# An antibody Fv against a biotin-binding subunit from *Fervidicoccus fontis*

The target is the biotin-binding subunit of a carboxyl transferase from *Fervidicoccus fontis*, or possibly one domain of it.

Target sequence: MVVVTSKVPGKIVDILVKDGDEVKKNQVLLKIESMKMIIETRSPKDGKVEKIFVSKGDFVQKDKPLLEIS

Starting Fv, numbered sequentially along each chain: VH: EVQLVESGGGLVQPGGSLRLSCAASGFTDISPYYHWVRQAPGKGLEWVAGIRTDNGNTYYADSVKGRFTISADTSKNTAYLQMNSLRAEDTAVYYCARGEPGNILYFAYWGQGTLVTVSS VL: DIQMTQSPSSLSASVGDRVTITCRASQFIYSFTFAWYQQKPGKAPKLLIYGASTLQSGVPSRFSGSGSGTDFTLTISSLQPEDFATYYCQQGRSNPYTFGQGTKVEIK

The two are predicted to dock like this:
């Protein structure tokens, strides 16, 4: 069980998974626009998306909890 | 100024149906998360349903699964709760609730509530 | 489902008293998923504390929250007349979201 946090401040521009999805290590979970760049947030392991804590359009700071992978 | 306003409550017989509405105004987020929370007379708070509008996913308490349906019309900034097969134990004040933009884990904003009474 | 159990269910206190209410989760929750609410009769609940310990804007500093994991505490350092209400804890870690059963704080 791991909480995936943002590595950068920015705006959530896309969420590519939903609660209950199976994911693989390195699968892109969501995208953050930071300083005019699109930064991909990838799964640290194989697992299941338990809860997504953020919504498309939200502004997040570095270290904001984004989702939980079990 | 932000506001949530519930409507649609009333008296209904067991087995009946009601549709509740929650009109939201003044919020700036494009993908809001709406919740319904109810409170039976003299009792505590019970979360009933939630909808995440960025993907349309819905979530229900076990007590209402299969009988209640949450939905939203983002163009109208309105959430709905369709309540079917109503039972006496569904008698409660129903609150619409949501968090601040970007916060979906707790309820910073609540409507005034609308009373649903299920009685013969 | 995560059950939230408050203690005590009710208490009587005088103005000026220190009041402590506890909430226990049936399993581990992240502090950022935990909140406290105040509710007065005939009114909607009001968010007091989020993230276990952060006061919502406009909440007096006599309110404080602490705890992590399974054990959380709300403290009112010096009870005021406007604090006589029912208090609820809540977790947002998993669906269904759940509340404690409530703690009613009454005038002694």
């Amino acid at each position: 069980m791991v909480v995936v946090t943002s590595k950068v401040p920015g705006k959530i521009v896309d969420i590519l998974v939903k609660d209950g999805d199976e994911v693989k290590k390195n699968q892109v979970l969501l995208k953050i626009e930071s300083m005019k760049m699109i930064i991909e947030t990838r799964s640290p392991k194989d697992g299941k998306v338990e809860k997504i804590f953020v919504s498309k359009g939200d502004f997040v700071q570095k270290d904001k909890p984004l989702l939980e992978i079990s | 100024e932000v506001q949530l306003v519930e409507s649609g409550g009333g008296l209904v017989q067991p087995g009946g149906s009601l549709r509740l509405s929650c009109a939201a105004s003044g919020f700036t987020d494009i993908s809001p998360y709406y919740h319904w929370v109810r409170q039976a007379p003299g009792k505590g708070l019970e979360w009933v349903a939630g909808i995440r509008t960025d993907n349309g996913n819905t979530y229900y308490a076990d007590s209402v699964k299969g009988r209640f349906t949450i939905s939203a019309d983002t163009s109208k900034n309105t959430a709905y709760l369709q309540m079917n097969s109503l039972r006496a134990e569904d008698t409660a004040v129903y609150y619409c609730a949501r968090g601040e933009p970007g916060n979906i884990l707790y309820f910073a904003y609540w409507g005034q509530g609308t009373l649903v009474t299920v009685s013969s | 489902d995560i059950q939230m159990t408050q203690s005590p269910s009710s208490l009587s206190a005088s103005v000026g008293d220190r009041v402590t209410i506890t909430c226990r989760a049936s399993q581990f929750i992240y502090s950022f998923t935990f909140a406290w609410y105040q509710q007065k009769p005939g009114k909607a609940p009001k968010l007091l504390i989020y993230g276990a310990s952060t006061l919502q804007s406009g909440v007096p500093s006599r309110f404080s929250g602490s705890g992590s994991g399974t054990d959380f505490t709300l403290t009112i350092s010096s009870l005021q007349p406007e604090d006589f209400a029912t208090y609820y804890c809540q977790q947002g870690r998993s669906n269904p979201y759940t509340f404690g059963q409530g703690t009613k704080v009454e005038i002694k």

All structures and effects on binding here are computed rather than measured, and may be mistaken.

## Around the target's Phe53 and Glu68

The first candidate has tyrosine in place of VH Leu105, in CDR-H3, and the modelled interface deteriorates sharply. Leucine lies against the target's Phe53. Tyrosine keeps that contact and adds a hydrogen bond to the target's Lys64, so the contacts alone do not explain the decline. The site may suit a compact aliphatic side chain better than a longer, polar-tipped ring.

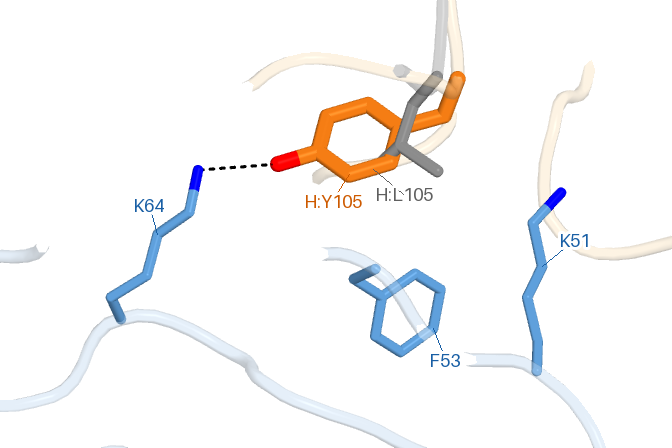
Tyrosine in place of VH Leu105, with the old side chain gray, the new one orange and the target's Lys51, Phe53 and Lys64 blue. These views use one predicted model apiece and draw its polar contacts as dashes; only those that persist from model to model count as bonds in the text.

With asparagine in place of VL Tyr30, in CDR-L1, the predicted effect is negative. Tyrosine rests on the target's Val3 and Glu68 and hydrogen-bonds to the glutamate, whereas asparagine only grazes them. Although it can also donate a hydrogen bond, asparagine probably lacks the reach and broad surface needed here.

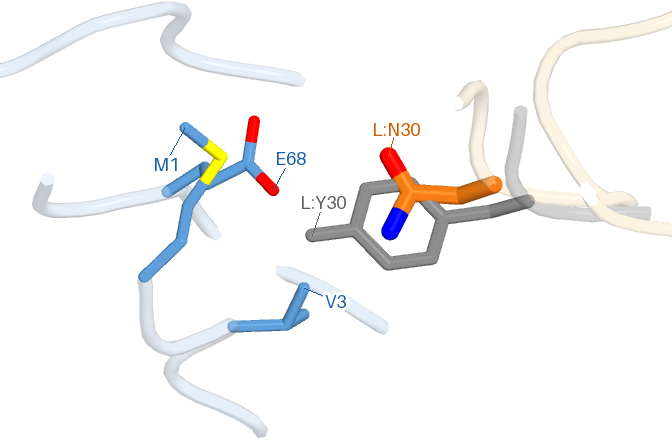
Asparagine in place of VL Tyr30, near the target's Met1, Val3 and Glu68.

The next candidate combines lysine in place of VH Tyr59, phenylalanine in place of VH Ile104 and proline in place of VL Tyr97. The predicted effect is strongly negative. In the starting design, VH Tyr59 touches and hydrogen-bonds to the target's Asp19, VL Tyr97 does the same with its Lys51, and VH Ile104 sits against its Phe53. The edited Fv cannot be placed reliably on the target, so its contacts are unknown and no single edit can be blamed.

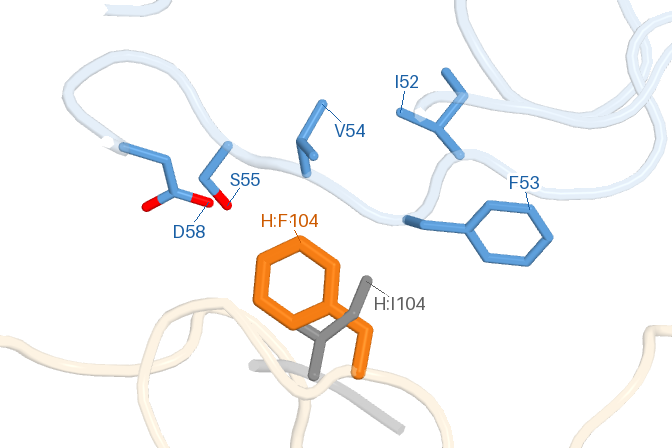
Phenylalanine in place of VH Ile104, beside the target's Ile52 to Ser55 and Asp58.

Histidine in place of VH Tyr33, serine in place of VH Leu105 and leucine in place of VL Phe32 together make the modelled interface deteriorate severely. VH Tyr33 only brushes the target's Lys51, but the other two original residues cover its Phe53, and VL Phe32 also meets its Pro65. Shrinking both could leave this hydrophobic patch poorly covered, though the candidate's position is too uncertain to confirm that.

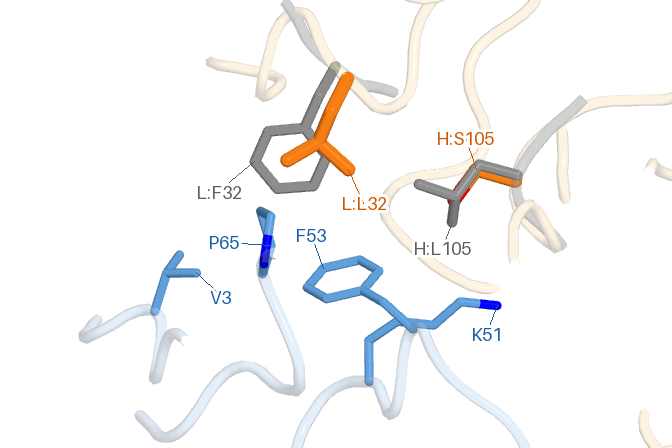
Leucine in place of VL Phe32 and serine in place of VH Leu105, with the target's Val3, Lys51, Phe53 and Pro65.

For serine in place of VH Asn57, serine in place of VL Tyr30 and methionine in place of VL Arg93, the predicted effect is strongly negative. VH Asn57 makes only marginal contact with the target's Lys18 and Asp19. The VL edits remove both the tyrosine's hydrogen bond and the arginine's salt bridge to the target's Glu68. Depriving that carboxylate of its partners is a plausible cause, but again no dependable arrangement of the complex emerges.

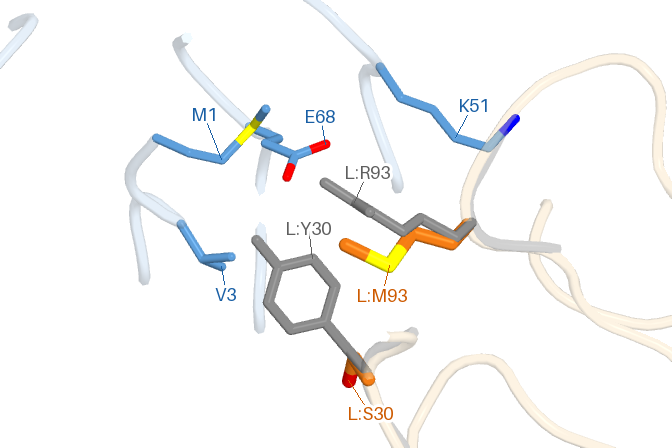
Serine in place of VL Tyr30 and methionine in place of VL Arg93, laid onto the earlier design's pose near the target's Met1, Val3, Lys51 and Glu68.

## CDR-H2 and the light-chain loops

The modelled interface deteriorates with proline in place of VH Tyr59, in CDR-H2, and serine in place of VL Asn95, in CDR-L3. Tyrosine's packing and hydrogen bond with the target's Asp19 disappear, as does asparagine's faint contact with its Lys51. Elsewhere, VH Asp54 gains a hydrogen bond to the target's Ser55, while VH Asn55 and VH Ile104 settle against its Lys18 and Val54, respectively. These gains apparently do not make up for the losses.

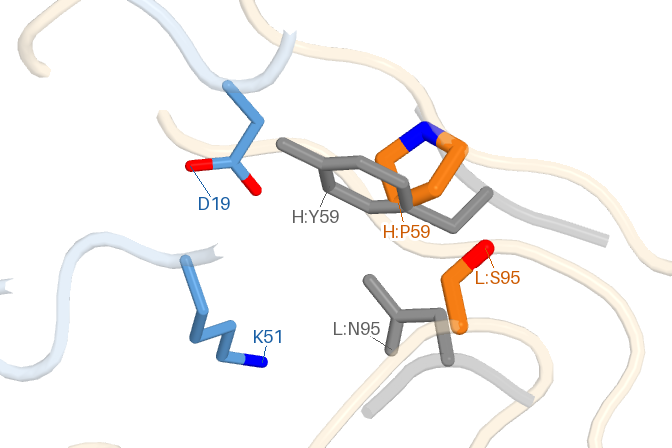
Proline in place of VH Tyr59 and serine in place of VL Asn95, with the target's Asp19 and Lys51.

Tryptophan in place of VL Phe32 has a negative predicted effect. Both rings lie against the target's Phe53 and Pro65, so the contacts offer no explanation. The larger indole may simply fit this space less comfortably.

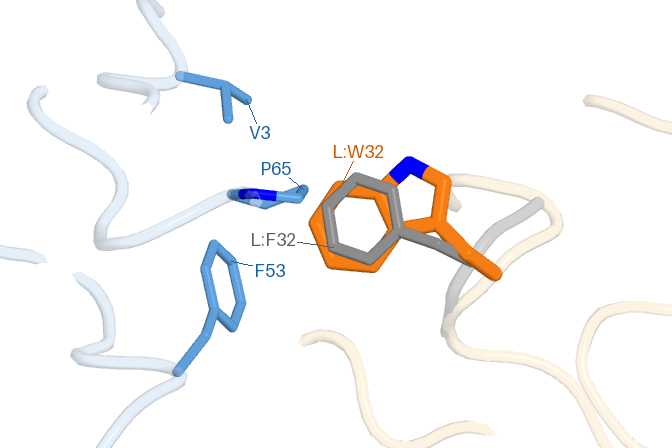
Tryptophan in place of VL Phe32, beside the target's Val3, Phe53 and Pro65.

When serine stands in place of VL Gly92, in CDR-L3, the modelled interface improves, and this candidate replaces the starting Fv as the best design so far. Like glycine, serine scarcely reaches the target's Lys51. The gains lie elsewhere, between VH Asp54, Asn55 and Ile104 and the target's Ser55, Lys18 and Val54, respectively. Those same contacts appear in the unfavorable candidate with proline at VH 59, so they are no guarantee of improvement. Serine may act indirectly, by restricting a loop that glycine leaves flexible.

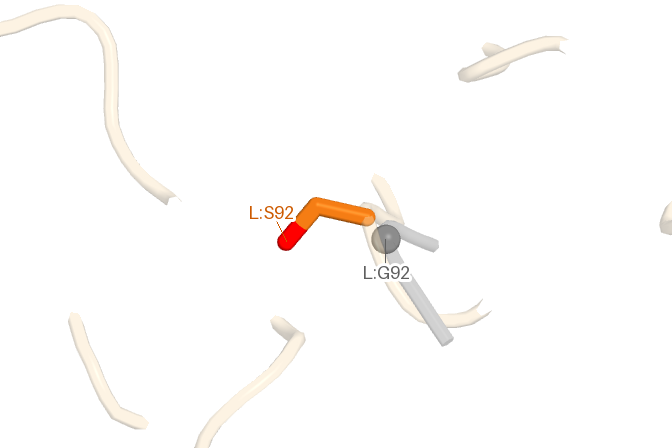
Serine in place of VL Gly92, with no target residue close enough to be drawn.

On this new background, a candidate carries asparagine in place of VL Ser31 and tyrosine in place of VL Arg93, and the predicted effect is negative. Neither residue at VL 31 engages the target consistently. At VL 93, the salt bridge to the target's Glu68 gives way to a neutral hydrogen bond and packing, and VL Tyr30 stops packing against that glutamate. The lost charge pair is a likely contributor, although this candidate cannot separate the two edits.

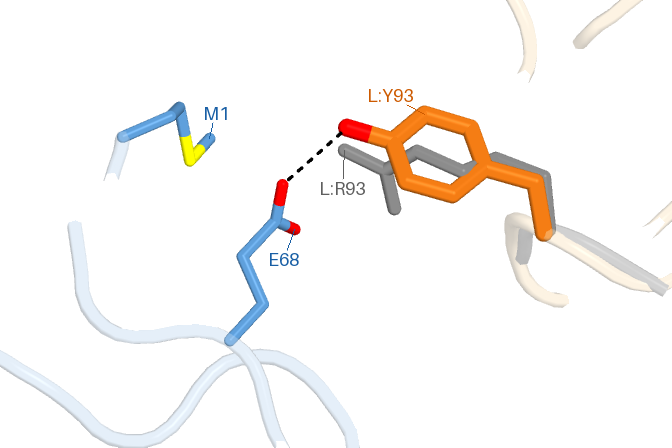
Tyrosine in place of VL Arg93, near the target's Met1 and Glu68.

Aspartate in place of VH Asn55, leucine in place of VL Pro96 and glutamate in place of VL Tyr97 are introduced together. The modelled interface improves, and all three edits join VL Ser92 in the best design so far. The glutamate forms a salt bridge with the target's Lys51, where tyrosine offers packing and a hydrogen bond. The aspartate lies against the target's Lys18, as asparagine does, and VL 96 has no lasting contact with either side chain.

Nearby, the backbones of VL Ser92 and Ser94 now hydrogen-bond to the target's Lys51, and VL Asn95 to its Asp19, while VH Ile104 loses contact with its Ser55. Surrounding the lysine's ammonium group with a carboxylate and backbone oxygens makes chemical sense, but the credit belongs to the edits as a set.

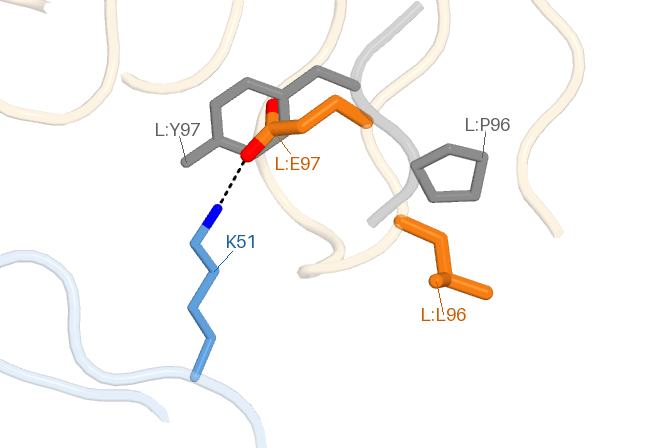
Glutamate in place of VL Tyr97 and leucine in place of VL Pro96, with the target's Lys51.

Tyrosine in place of VL Arg93 is then tried alone, and the predicted effect is strongly negative. Tyrosine again touches and hydrogen-bonds to the target's Glu68, without a salt bridge. Farther away, VH Ile30 gains contact with the target's Gly57, and VH Asp54 loses its hydrogen bond to the target's Ser55. With the edit isolated, there is firmer ground for inferring that Glu68 favors a positively charged partner.

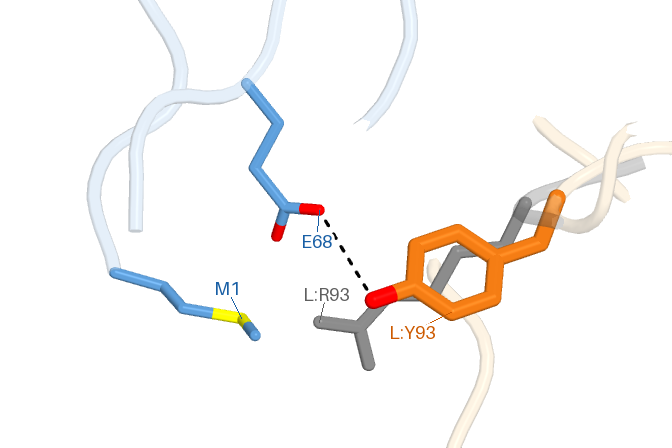
Tyrosine in place of VL Arg93 as a single edit, with the target's Met1 and Glu68.

## The heavy-chain loops and their surroundings

The predicted effect of arginine in place of VH Pro101 and phenylalanine in place of VH Tyr106, both in CDR-H3, is positive, and the pair is carried into the best design so far. Proline has no persistent contact with the target. Arginine reaches across the target's Gly57 and Asp58, forms a salt bridge with the aspartate and hydrogen-bonds to the backbone of its Lys56.

VH Pro32 also comes to rest on the target's Ser55, while hydrogen bonds are lost from VH Ser31 to that serine and from VH Asp54 to both it and the target's Lys56 backbone. Since neither residue at VH 106 holds a contact, arginine is the likelier source of the gain, though it is not tested alone.

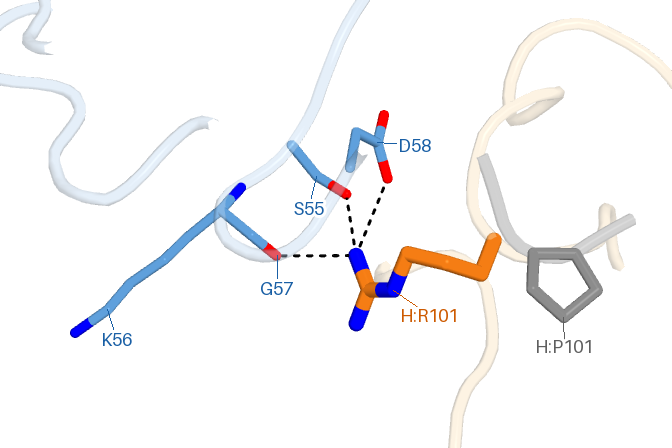
Arginine in place of VH Pro101, alongside the target's Ser55, Lys56, Gly57 and Asp58.

With glycine in place of VH Tyr33, serine in place of VH Asp54 and threonine in place of VL Ser94, the modelled interface deteriorates. Glycine gives up tyrosine's slight contact with the target's Lys51 and Ile52. VH 54 still just skims the target's Ser55, and VL 94 keeps its backbone hydrogen bond to the target's Lys51. VH Pro32 and VL Phe32 lose packing on the target's Ser55 and Val3, respectively, while VH Tyr59 and Ile104 gain it on its Asp19 and Ser55. These mixed changes point to no clear cause.

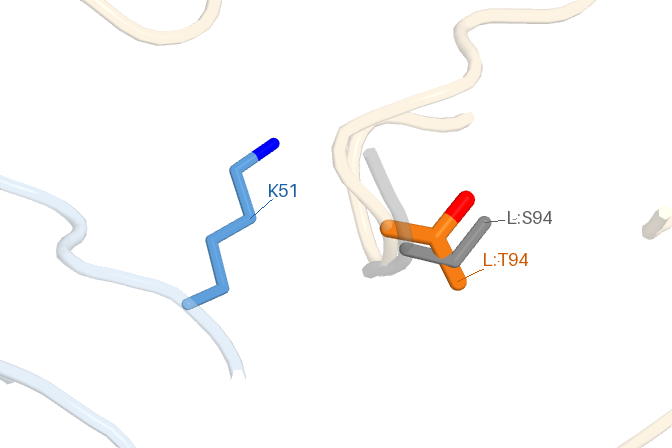
Threonine in place of VL Ser94, beside the target's Lys51.

A candidate with asparagine in place of VH Arg101, asparagine in place of VH Gly102 and tryptophan in place of VH Leu105 has a strongly negative predicted effect. In the best design so far, the arginine and the glycine's backbone both bond to the target's Asp58, and the leucine touches its Phe53. The new complex is too uncertain for contacts to be read. Loss of charge, altered loop shape and extra bulk could each contribute, the last being consistent with the result for tyrosine at VH 105.

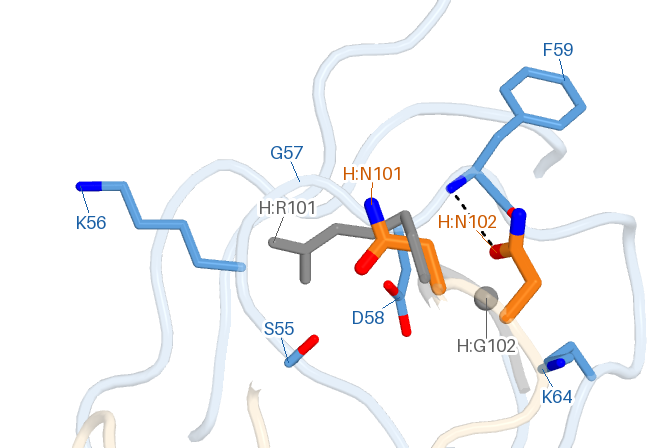
Asparagine in place of both VH Arg101 and VH Gly102, with the target's Ser55 to Phe59 and Lys64.

Alanine in place of VH Tyr59 makes the modelled interface deteriorate. A methyl group cannot replace tyrosine's hydrogen bond to the target's Asp19. VH Arg52 also loses its bond to the target's Ile52 backbone, and VH Pro32 and VL Asn95 lose packing on its Ser55 and Lys51. VH Asp54 regains hydrogen bonds to the target's Ser55 and Lys56, and VH Ile104 touches that serine again, apparently without compensating. Together with the lysine and proline candidates, this single edit suggests that tyrosine is worth keeping here.

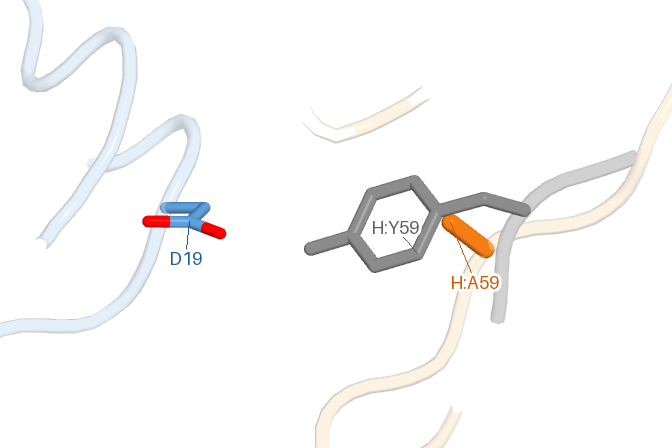
Alanine in place of VH Tyr59, near the target's Asp19.

## The interface as a whole

The best design overall carries Asp55, Arg101 and Phe106 in VH, and Ser92, Leu96 and Glu97 in VL. Its modelled interface is confidently predicted and greatly improved over that of the starting Fv.

Final sequence: VH: EVQLVESGGGLVQPGGSLRLSCAASGFTDISPYYHWVRQAPGKGLEWVAGIRTDDGNTYYADSVKGRFTISADTSKNTAYLQMNSLRAEDTAVYYCARGERGNILFFAYWGQGTLVTVSS VL: DIQMTQSPSSLSASVGDRVTITCRASQFIYSFTFAWYQQKPGKAPKLLIYGASTLQSGVPSRFSGSGSGTDFTLTISSLQPEDFATYYCQQSRSNLETFGQGTKVEIK

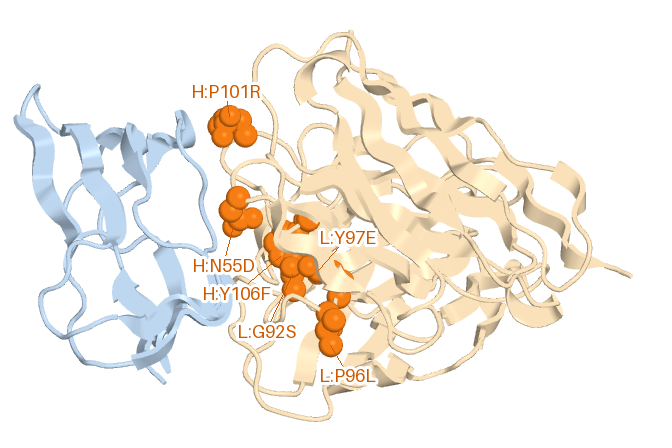
The whole final complex, with the target pale blue, the binder pale orange and the side chains that differ from the start as orange spheres.

The predictions favor a binder that covers the target's Phe53 closely and matches the charges around it. VH Ile104, VH Leu105 and VL Phe32 provide the hydrophobic cover, and larger aromatic side chains at the latter two positions are disfavored. The target's Glu68 is best served by arginine at VL 93 together with tyrosine at VL 30, whose ring also covers the target's Val3.

On the evidence of combined edits, the predictions also favor arginine at VH 101 for the target's Asp58 and glutamate at VL 97 for its Lys51, supported by hydrogen bonds from VL Ser92 and the backbone of VL Ser94. Tyrosine at VH 59 suits the target's Asp19. VH Arg52 bonds to the backbone of the target's Ile52 and Val54, although no candidate tests its replacement. The changes to avoid, by these predictions, are shortening the contacting tyrosines at VH 59 and VL 30, trading the salt bridge at VL 93 for a neutral contact, and adding bulk where the target's Phe53 is already covered.